# Exploring a minibinder interface on a nuclear transport factor 2 family protein

Let's begin with the surface that the binder covered. The target, a nuclear transport factor 2 family protein from Actinomycetes, offered a helix rich in small side chains, with aspartates near both ends and a stretch of strands and loops alongside.

The target sequence: MSLVDSVRDAEVARSTAMAAGDLDALADLLHEDLRYGHASGLWDTKAEYLAKLAGGTLVYPAMTSTETGVLEADGLVLLWVEVDAEVITPAGQRHMHNASLTVWDVQGERPRMVAHQPTVLA

The starting minibinder, 91 residues long: DEGFENLTDEELKASLEMVAEVKREMRKAFREFRKLPKEGSEEEAEKILKDAEKKVKEIIKKYPKASDYVKKLVLGGYNFFADNIRYLQKR

Backbone model:
């Protein structure tokens, strides 16, 4: 299995963990030094991101993710995805349509996401 | 127009409770899937998915005040989850 294929499987696993609300499975896919960017411009550490999901401030009844690009370089795999999601917050519901870069460390036993950067699509 | 609509407070509350209960069942299904051997488990994975789908549909019926649009989204979310499980099973 190539490193690119391992990252593709890991991103499917991450999306599946998100769909199921399985934060333990999600945590296994995140690097300890994670920088998780949000469309708002905020950046979370791994602990901050997981705490937000555990607290229920973001609820995702539906989500899809499609690969749009990939690049392997120097112990990393960069995976571009397009995400469509419906999000329910205490303030209401909204639709999310983003192009995201995900950066995966592939130097260990399994891929771990080390960075996420979204760009809002129209 | 397929977007979210304004929900009454009652519809929002019921919809959020429904989604939370569905997510709990999907999480149980995912945990069971992850316990399966990587090879030779296609039949077991399909049984997990069929059982989960049945539970999701039962949960939706328990929340008549939840938004019809959110009920549709929950079923779509299950389908996305099931497709992902099938993908991971074949890998």
């Amino acid at each position: 299995m190539s490193l690119v294929d391992s990252v593709r499987d890991a991103e499917v696993a991450r999306s599946t963990a998100m769909a199921a609300g399985d934060l333990d499975a999600l945590a296994d896919l995140l690097h300890e030094d994670l920088r998780y960017g949000h469309a708002s411009g905020l950046w979370d550490t791994k602990a901050e991101y997981l705490a937000k999901l555990a607290g229920g401030t973001l609820v995702y009844p539906a989500m899809t993710s499609t690969e749009t690009g990939v690049l392997e370089a120097d112990g990393l795999v960069l995976l571009w995805v397009e995400v469509d999601a419906e999000v329910i917050t205490p303030a209401g519901q909204r639709h999310m349509h983003n192009a995201s870069l995900t950066v995966w460390d592939v130097q260990g036993e399994r891929p771990r996401m080390v960075a996420h950067q979204p760009t809002v699509l129209a | 127009d397929e977007g979210f609509e304004n929900l009454t407070d009652e519809e929002l509350k019921a919809s959020l409770e429904m989604v939370a209960e569905v997510k709990r069942e999907m999480r149980k299904a995912f945990r069971e899937f992850r316990k399966l051997p990587k090879e030779g488990s296609e039949e077991e994975a399909e049984k997990i998915l069929k059982d989960a789908e049945k539970k999701v549909k039962e949960i939706i019926k328990k929340y008549p005040k939840a938004s019809d649009y959110v009920k549709k989204l929950v079923l779509g979310g299950y389908n996305f989850f099931a497709d992902n499980i099938r993908y991971l099973q074949k890998r």

Every structure and outcome here was computed rather than measured, with changes in binding reflecting how a predictive model rated each variant's interface.

The binder's first helix ran past target Ile88, Pro61, Ala20 and Asp22, while its third followed the target helix past Thr16, Val12 and Asp9. Each mutant was made from the best design so far, which we'll call the template, and compared with it.

## Gly3Asn + Lys23Arg

Binder Gly3 only grazed target Gln93. Lys23, in the binder's first helix, hydrogen-bonded to the target backbone at Ala19 and Tyr60 and rested against Ala19 and Ala20.

The mutant ranked better and became the template. Asn3 made no lasting contact, but Arg23 kept those hydrogen bonds, added one to target Met18's backbone and met Val59. Arginine's broad guanidinium group can reach several backbone carbonyls, which probably suited this site, although the mutations were not tested separately.

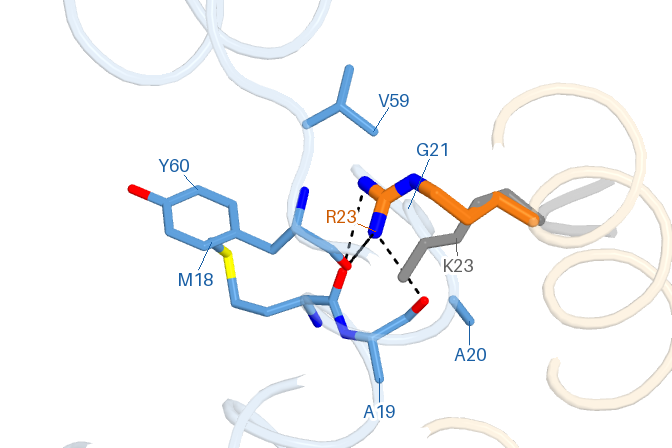
Lys23Arg, with the old side chain in gray, the new one in orange and target residues including Met18, Ala19 and Tyr60 in blue. Only one of the repeated predictions is pictured each time, with dashes for its possible hydrogen bonds; only those that persist from model to model count as bonds in the text.

## Leu16Ile + Arg23Ala

In the first helix, binder Leu16 lay against target Ile88 and Thr89, while Arg23 held the target backbone.

This pair came out far behind in the prediction. Ile16 shifted to target Thr89 and Pro90, and Ala23 scarcely reached Ala20 and Val59. A methyl group cannot donate hydrogen bonds, so losing arginine was the likelier cause.

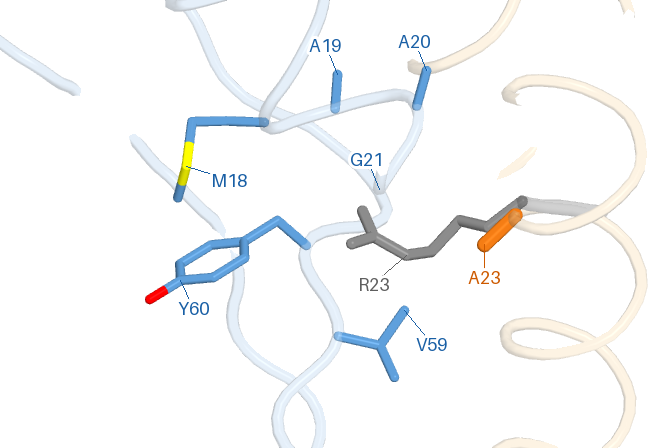
Arg23Ala beside target Met18, Ala19, Ala20 and Tyr60.

## Arg23Phe + Arg31Tyr

Aromatic rings replaced binder Arg23, the backbone partner, and Arg31, which formed salt bridges with target Asp22 and Asp24.

The predicted effect was strongly negative. Phe23 lay over target Ala19, Ala20, Gly21 and Val59 without hydrogen bonding, and Tyr31 merely brushed Asp22. Nonpolar contact apparently could not replace the polar interactions.

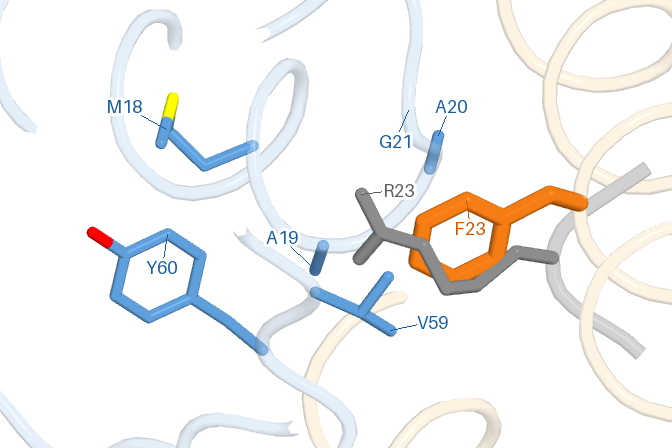
Arg23Phe among target Ala19, Ala20, Gly21 and Val59.

## Phe4Val + Leu88Phe

Phe4, in the binder's opening loop, touched target Gln93. Leu88, in its third helix, sat against target Val12 and Ala13.

The mutant ranked worse. Both new residues kept the same partners, so the local contacts explained little. Elsewhere, binder Met26, Arg27 and Ile85 lost contacts with the target helix, perhaps because the bulkier Phe88 altered the fit.

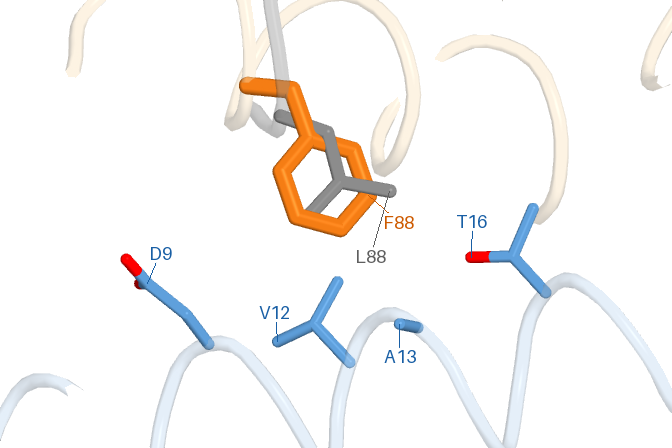
Leu88Phe facing target Asp9, Val12, Ala13 and Thr16.

## Arg27Ser + Arg34Lys

Back in the first helix, binder Arg27 lay along target Ala20, Gly21 and Asp22 and hydrogen-bonded to Gly21's backbone. Binder Arg34 paired with target Asp22 and Asp28 and touched Ala25.

These mutations were predicted to be highly deleterious. Ser27 hardly reached the target, Lys34 kept only the Asp22 salt bridge, and binder Arg31 lost its salt bridges too. The long Arg27 side chain may have helped seat this whole segment against the acidic patch.

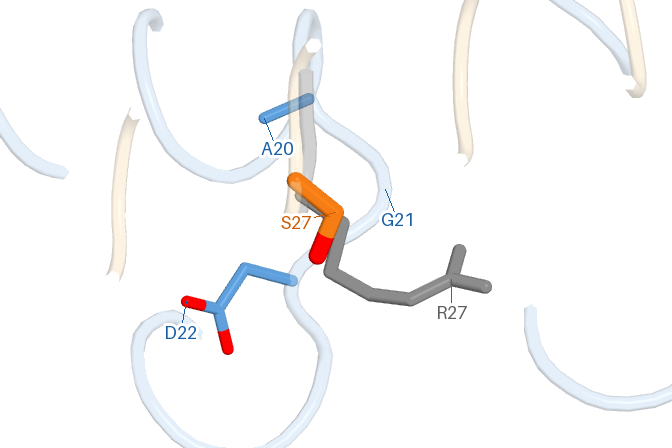
Arg27Ser next to target Ala20, Gly21 and Asp22.

## Glu5Asp + Phe80Met

Binder Glu5 skimmed target Gln93, while Phe80, in the third helix, covered target Ser15, Met63 and Thr64.

The pair was predicted to be neutral, and the template stayed. Asp5 had no stable partner and Met80 retained only target Thr64, suggesting that the ring contributed less than its contacts implied.

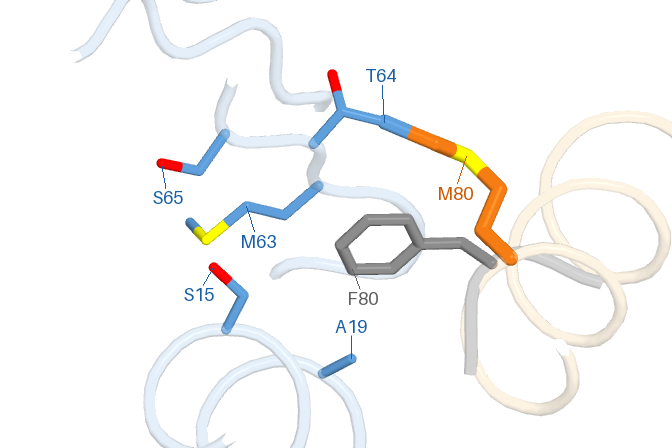
Phe80Met near target Ser15, Met63 and Thr64.

## Leu12Asp + Leu16Met

Early in the first helix, binder Leu12 touched target Gly92, and binder Leu16 met target Ile88 and Thr89.

Here the prediction put the mutant behind. Asp12 made no lasting contact, Met16 kept only Ile88, and binder Val19 left target Pro61. Putting a charge in place of leucine may have loosened this largely nonpolar end of the interface.

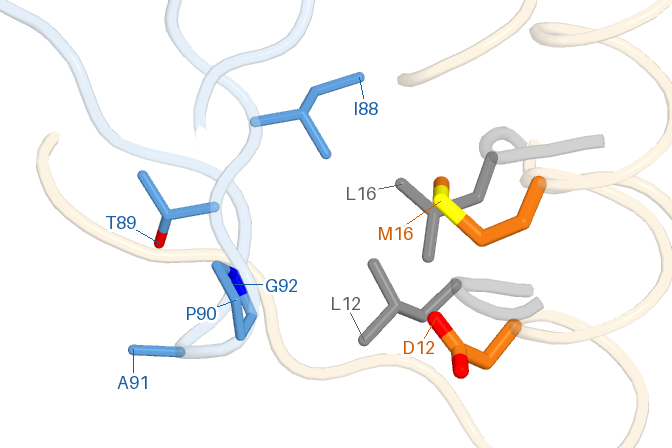
Leu12Asp + Leu16Met along target Ile88 through Gly92.

## Val19Trp + Leu88Tyr

Larger side chains went in at binder Val19, which rested on target Pro61, and binder Leu88, which met target Val12 and Ala13.

This mutant ranked far worse. Trp19 spread across target Val59, Pro61 and Ile88, and Tyr88 moved to Asp9. Notice that binder Arg23 also lost its hydrogen bonds to target Met18 and Ala19. The added bulk probably displaced more useful interactions.

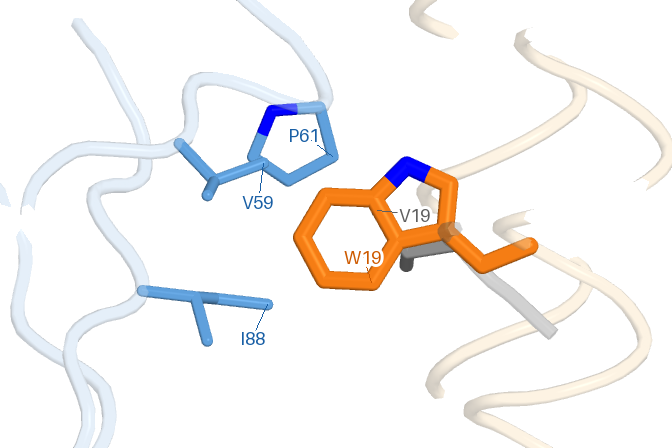
Val19Trp with target Val59, Pro61 and Ile88.

## Leu12Pro + Arg34His

At opposite ends of the first helix, binder Leu12 contacted target Gly92, and binder Arg34 bridged to target Asp22 and Asp28.

The combination was predicted to be harmful. Neither replacement held a steady contact, and binder Leu16 and Val19 slipped off target Ile88 and Pro61, respectively. Proline lacks a backbone amide hydrogen and may have disturbed the helix; the cost of the lost salt bridges was unclear.

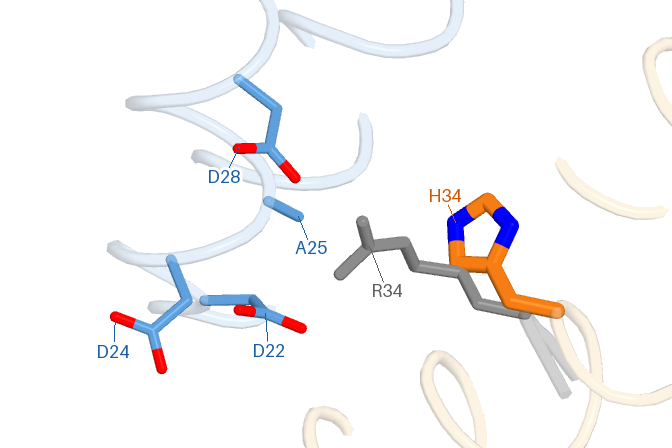
Arg34His opposite target Asp22, Asp24, Ala25 and Asp28.

## Arg23Gln + Phe30Met + Leu88Met

Binder Phe30, in the first helix, nestled among target Thr16, Ala17, Asp22 and Ala25. It changed along with the backbone-bonding Arg23 and with Leu88, the neighbor of target Val12 and Ala13.

A large negative effect was predicted. Gln23 hydrogen-bonded only to target Ala19, Met30 kept only Thr16, and Met88 only Val12. Contacts thinned at every mutated site, so the cost may have been shared.

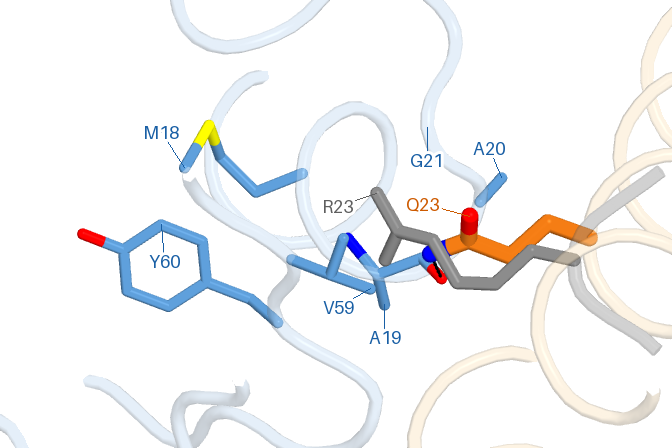
Arg23Gln beside target Met18, Ala19, Ala20 and Tyr60.

## Val19Ala + Phe30Leu + Val70Ile

Binder Val19 touched target Pro61, binder Phe30 occupied the patch around target Thr16, and Val70, in the binder's third helix, grazed target Ile88.

The mutant ranked about level and was not kept. The new alanine met target Val59, Leu30 covered Thr16, Ala17, Ala20 and Asp22, and Ile70 settled against Ile88. Binder Arg23 lost its bonds to target Ala19 and Tyr60, but kept the one to Met18. Fresh nonpolar contacts may have balanced the losses.

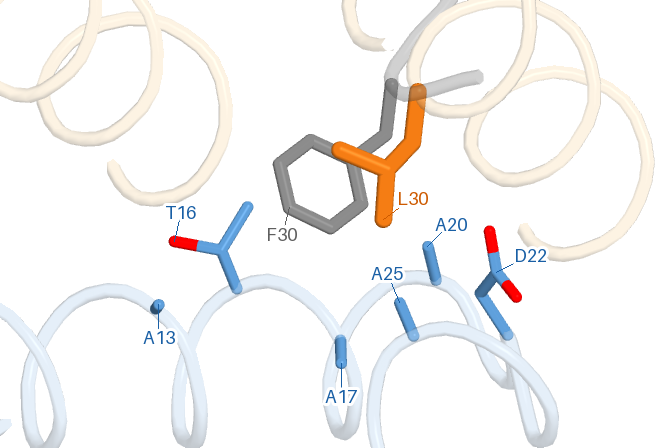
Phe30Leu among target Thr16, Ala17, Ala20 and Asp22.

## Leu16Arg + Gly77Met + Gln89Met

Binder Leu16 leaned on target Ile88 and Thr89. In the binder's third helix, Gly77 lay just within reach of target Pro61 and Ala62, and Gln89 had no regular partner.

The changes were predicted to be harmless, but were not carried forward. Arg16 still touched Ile88, Met77 contacted Pro61 and Ala62, and Met89 remained unengaged. Arginine's hydrocarbon stem may have stood in for leucine.

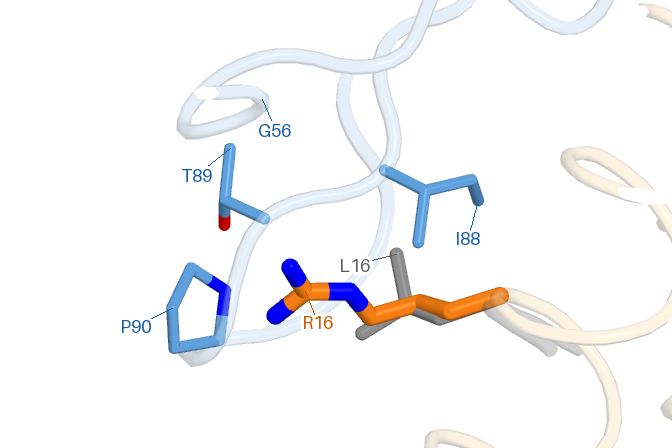
Leu16Arg near target Ile88, Thr89 and Pro90.

## Leu12Glu + Arg23Met + Phe30Tyr

This mutant altered binder Leu12 by target Gly92, Arg23 at the target backbone, and Phe30 over target Thr16 and Ala17.

It came out behind in the prediction. Tyr30 kept the old ring's partners and added target Ala20, but Glu12 lost contact, and Met23 touched Ala20 and Val59 without hydrogen bonding. The losses at binder positions 12 and 23 seemed the likelier explanation.

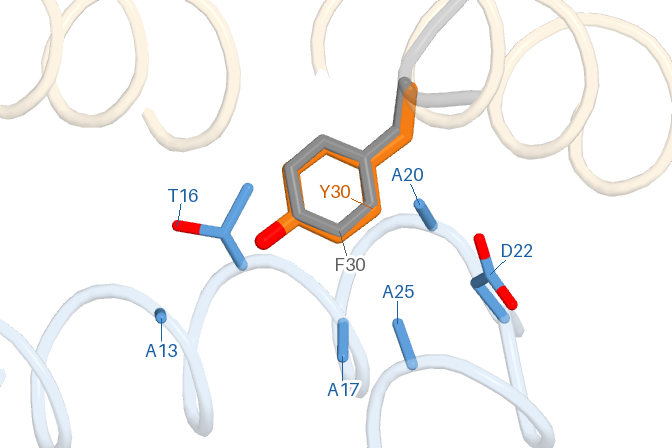
Phe30Tyr with target Thr16, Ala17, Ala20, Asp22 and Ala25.

## Met26Ala + Gly76Asn + Phe81Ile

Binder Met26, in the first helix, lay against target Ala19 and Ala20. From the third helix, binder Phe81 met target Thr16 and Ala20, while binder Gly76 made no lasting contact.

The predicted effect was positive, and this mutant became the template. Ala26 only brushed Ala20, Ile81 now covered Ala19 and Ala20, and Asn76 found no stable partner. Binder Arg27 gained a hydrogen bond to target Ala20's backbone, although other contacts went, including Arg23's bond to target Tyr60. Smaller side chains may have fitted the target's alanines more closely, but no single mutation could be credited.

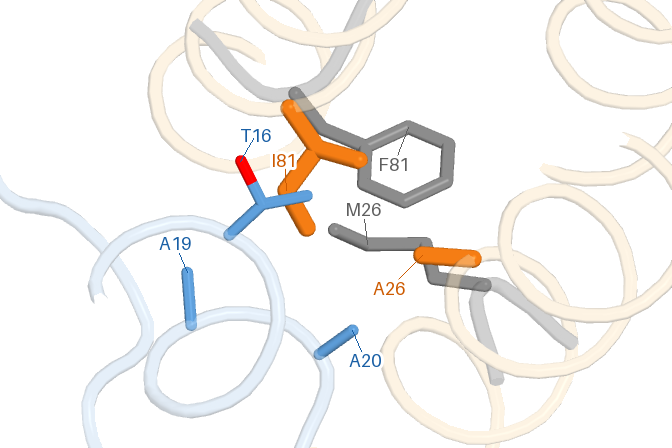
Met26Ala + Phe81Ile around target Thr16, Ala19 and Ala20.

## Glu5Ala + Gly77Ser

In the new template, binder Glu5 had no steady partner, and binder Gly77 lightly touched target Pro61 and Ala62.

The ranking hardly moved, so the template stood. Ala5 remained unengaged and Ser77 rested against Pro61, while binder Phe4 lost a backbone hydrogen bond to target Gln93. These small changes may have offset each other.

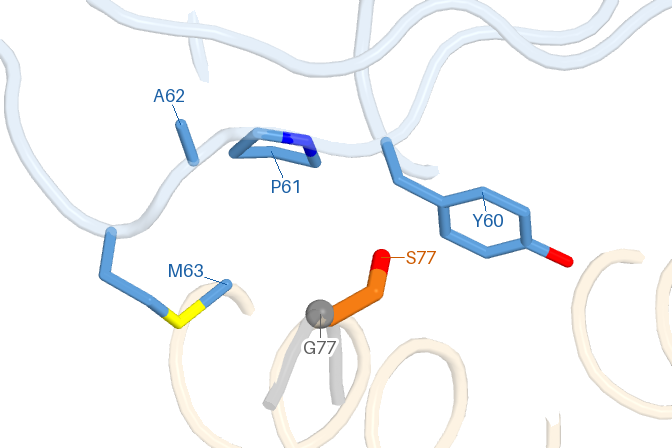
Gly77Ser alongside target Tyr60, Pro61, Ala62 and Met63.

## Arg23Ala + Tyr69Leu

Binder Arg23 still bonded to the backbone of target Met18 and Ala19. Binder Tyr69 made glancing contact with target Glu86 and Gln93.

This pair was predicted to be deleterious. Ala23 scarcely reached target Ala20, and Leu69 held no contact. Since tyrosine had touched so little, the result again pointed to arginine's missing hydrogen bonds.

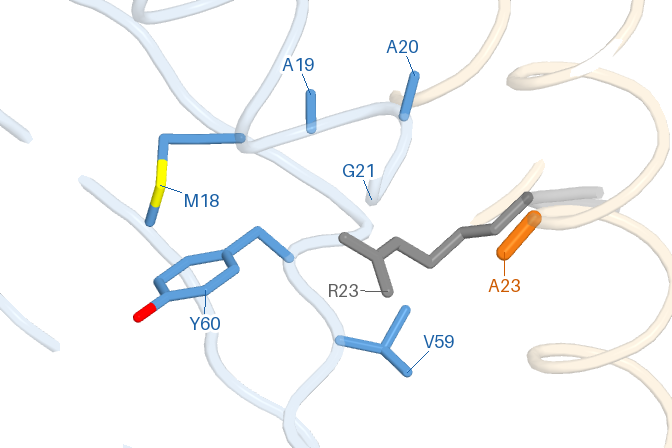
Arg23Ala facing target Met18, Ala19, Ala20 and Val59.

## Gly77Ser + Ile85Val

Both of these third-helix binder residues made only faint contact, Gly77 with target Pro61 and Ala62, and Ile85 with target Thr16.

The mutant came out even in the prediction and was set aside. Ser77 hydrogen-bonded to Pro61's backbone, and Val85 stayed marginal. A new hydrogen bond may bring little when the groups involved could otherwise bond to water.

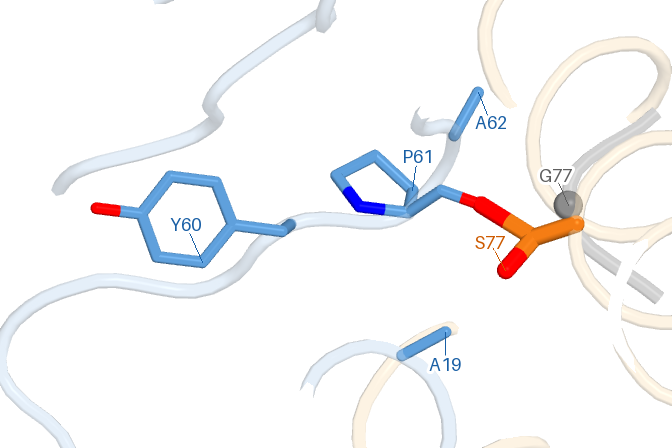
Gly77Ser near target Ala19, Tyr60, Pro61 and Ala62.

## Phe4Ile + Phe30Trp + Phe80Gly

Consider the binder's phenylalanines: Phe4 lay by target Gly92 and Gln93, Phe30 by target Thr16, Ala17 and Asp22, and Phe80 across target Ser15, Ala19, Met63 and Thr64.

Replacing them together was predicted to be neutral, leaving the template unchanged. Ile4 kept its neighbors, Trp30 reached target Ala13 and Ala25 and hydrogen-bonded to Asp22, and Gly80 lost contact. Either Phe80 was dispensable or tryptophan compensated for it.

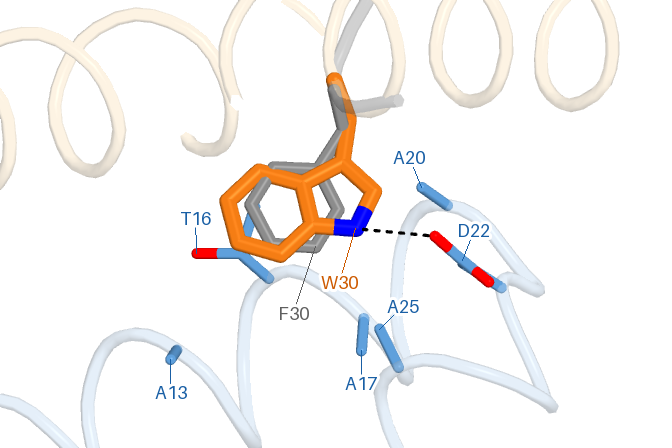
Phe30Trp among target Ala13, Thr16, Asp22 and Ala25.

## Arg34Asn + Tyr69His + Phe80Trp

Binder Arg34 formed salt bridges with target Asp22 and Asp28, Tyr69 skimmed target Glu86 and Gln93, and Phe80 spanned the target's helix and neighboring strand.

This mutant ranked about the same and was not adopted. Asn34 lost contact, His69 brushed Gln93, and Trp80 kept phenylalanine's partners. Arg34's salt bridges therefore seemed dispensable, at least in this combination.

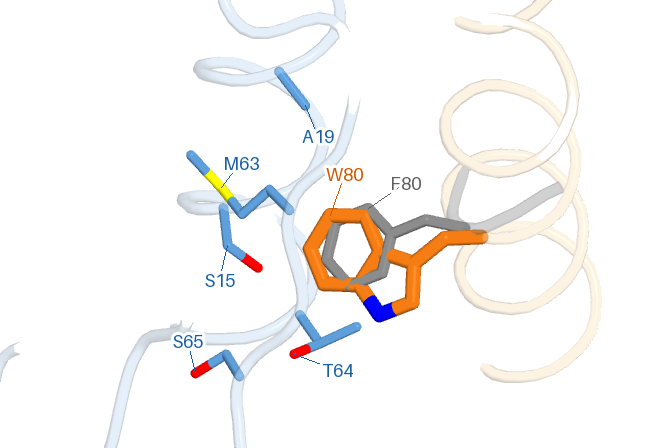
Phe80Trp over target Ser15, Ala19, Met63 and Thr64.

## The resulting design and the target's preferences

The best design overall was Gly3Asn + Lys23Arg + Met26Ala + Gly76Asn + Phe81Ile. It ranked better than the start, and its interface was predicted with confidence.

Its sequence: DENFENLTDEELKASLEMVAEVRREARKAFREFRKLPKEGSEEEAEKILKDAEKKVKEIIKKYPKASDYVKKLVLNGYNFIADNIRYLQKR

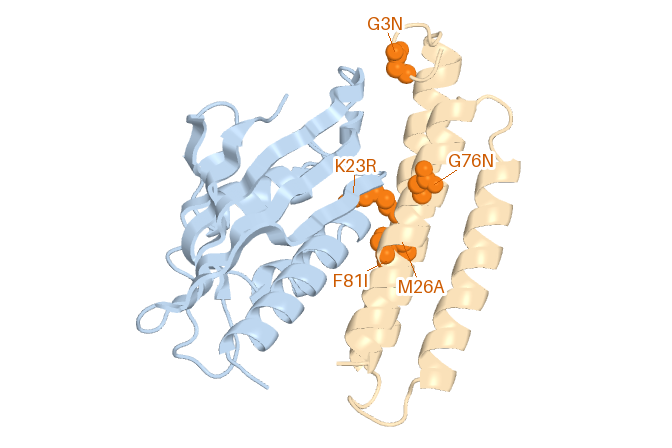
The final complex, with the target in pale blue, the binder in pale orange and side chains that differ from the start as orange spheres.

So what did this target want? Mutations always came in groups, so these lessons are inferences. Most clearly, the predictions favored arginine at binder position 23, donating hydrogen bonds to the backbone of target Met18 and Ala19 near the end of their helix. Every mutant that removed it fell behind. They also favored keeping binder Arg27 and Arg31 by the loop carrying target Asp22, while Arg34 could be spared in one setting.

Over the target's alanines, the predictions favored modest nonpolar side chains, with binder Ala26 and Ile81 arriving together. Binder position 30 accepted leucine or tryptophan, and position 80 tolerated widely different sizes. Binder Asn84 hydrogen-bonded to target Thr16, Tyr87 did so to target Asp9, and Arg91 paired with target Asp5 and Asp9, but their importance went untested.

The predictions argued against charge or proline at binder position 12, tryptophan at 19, and exchanging Leu88 for an aromatic residue or methionine. Extra contacts alone were not enough: the favored designs kept a close fit to the target helix and placed arginines at its end.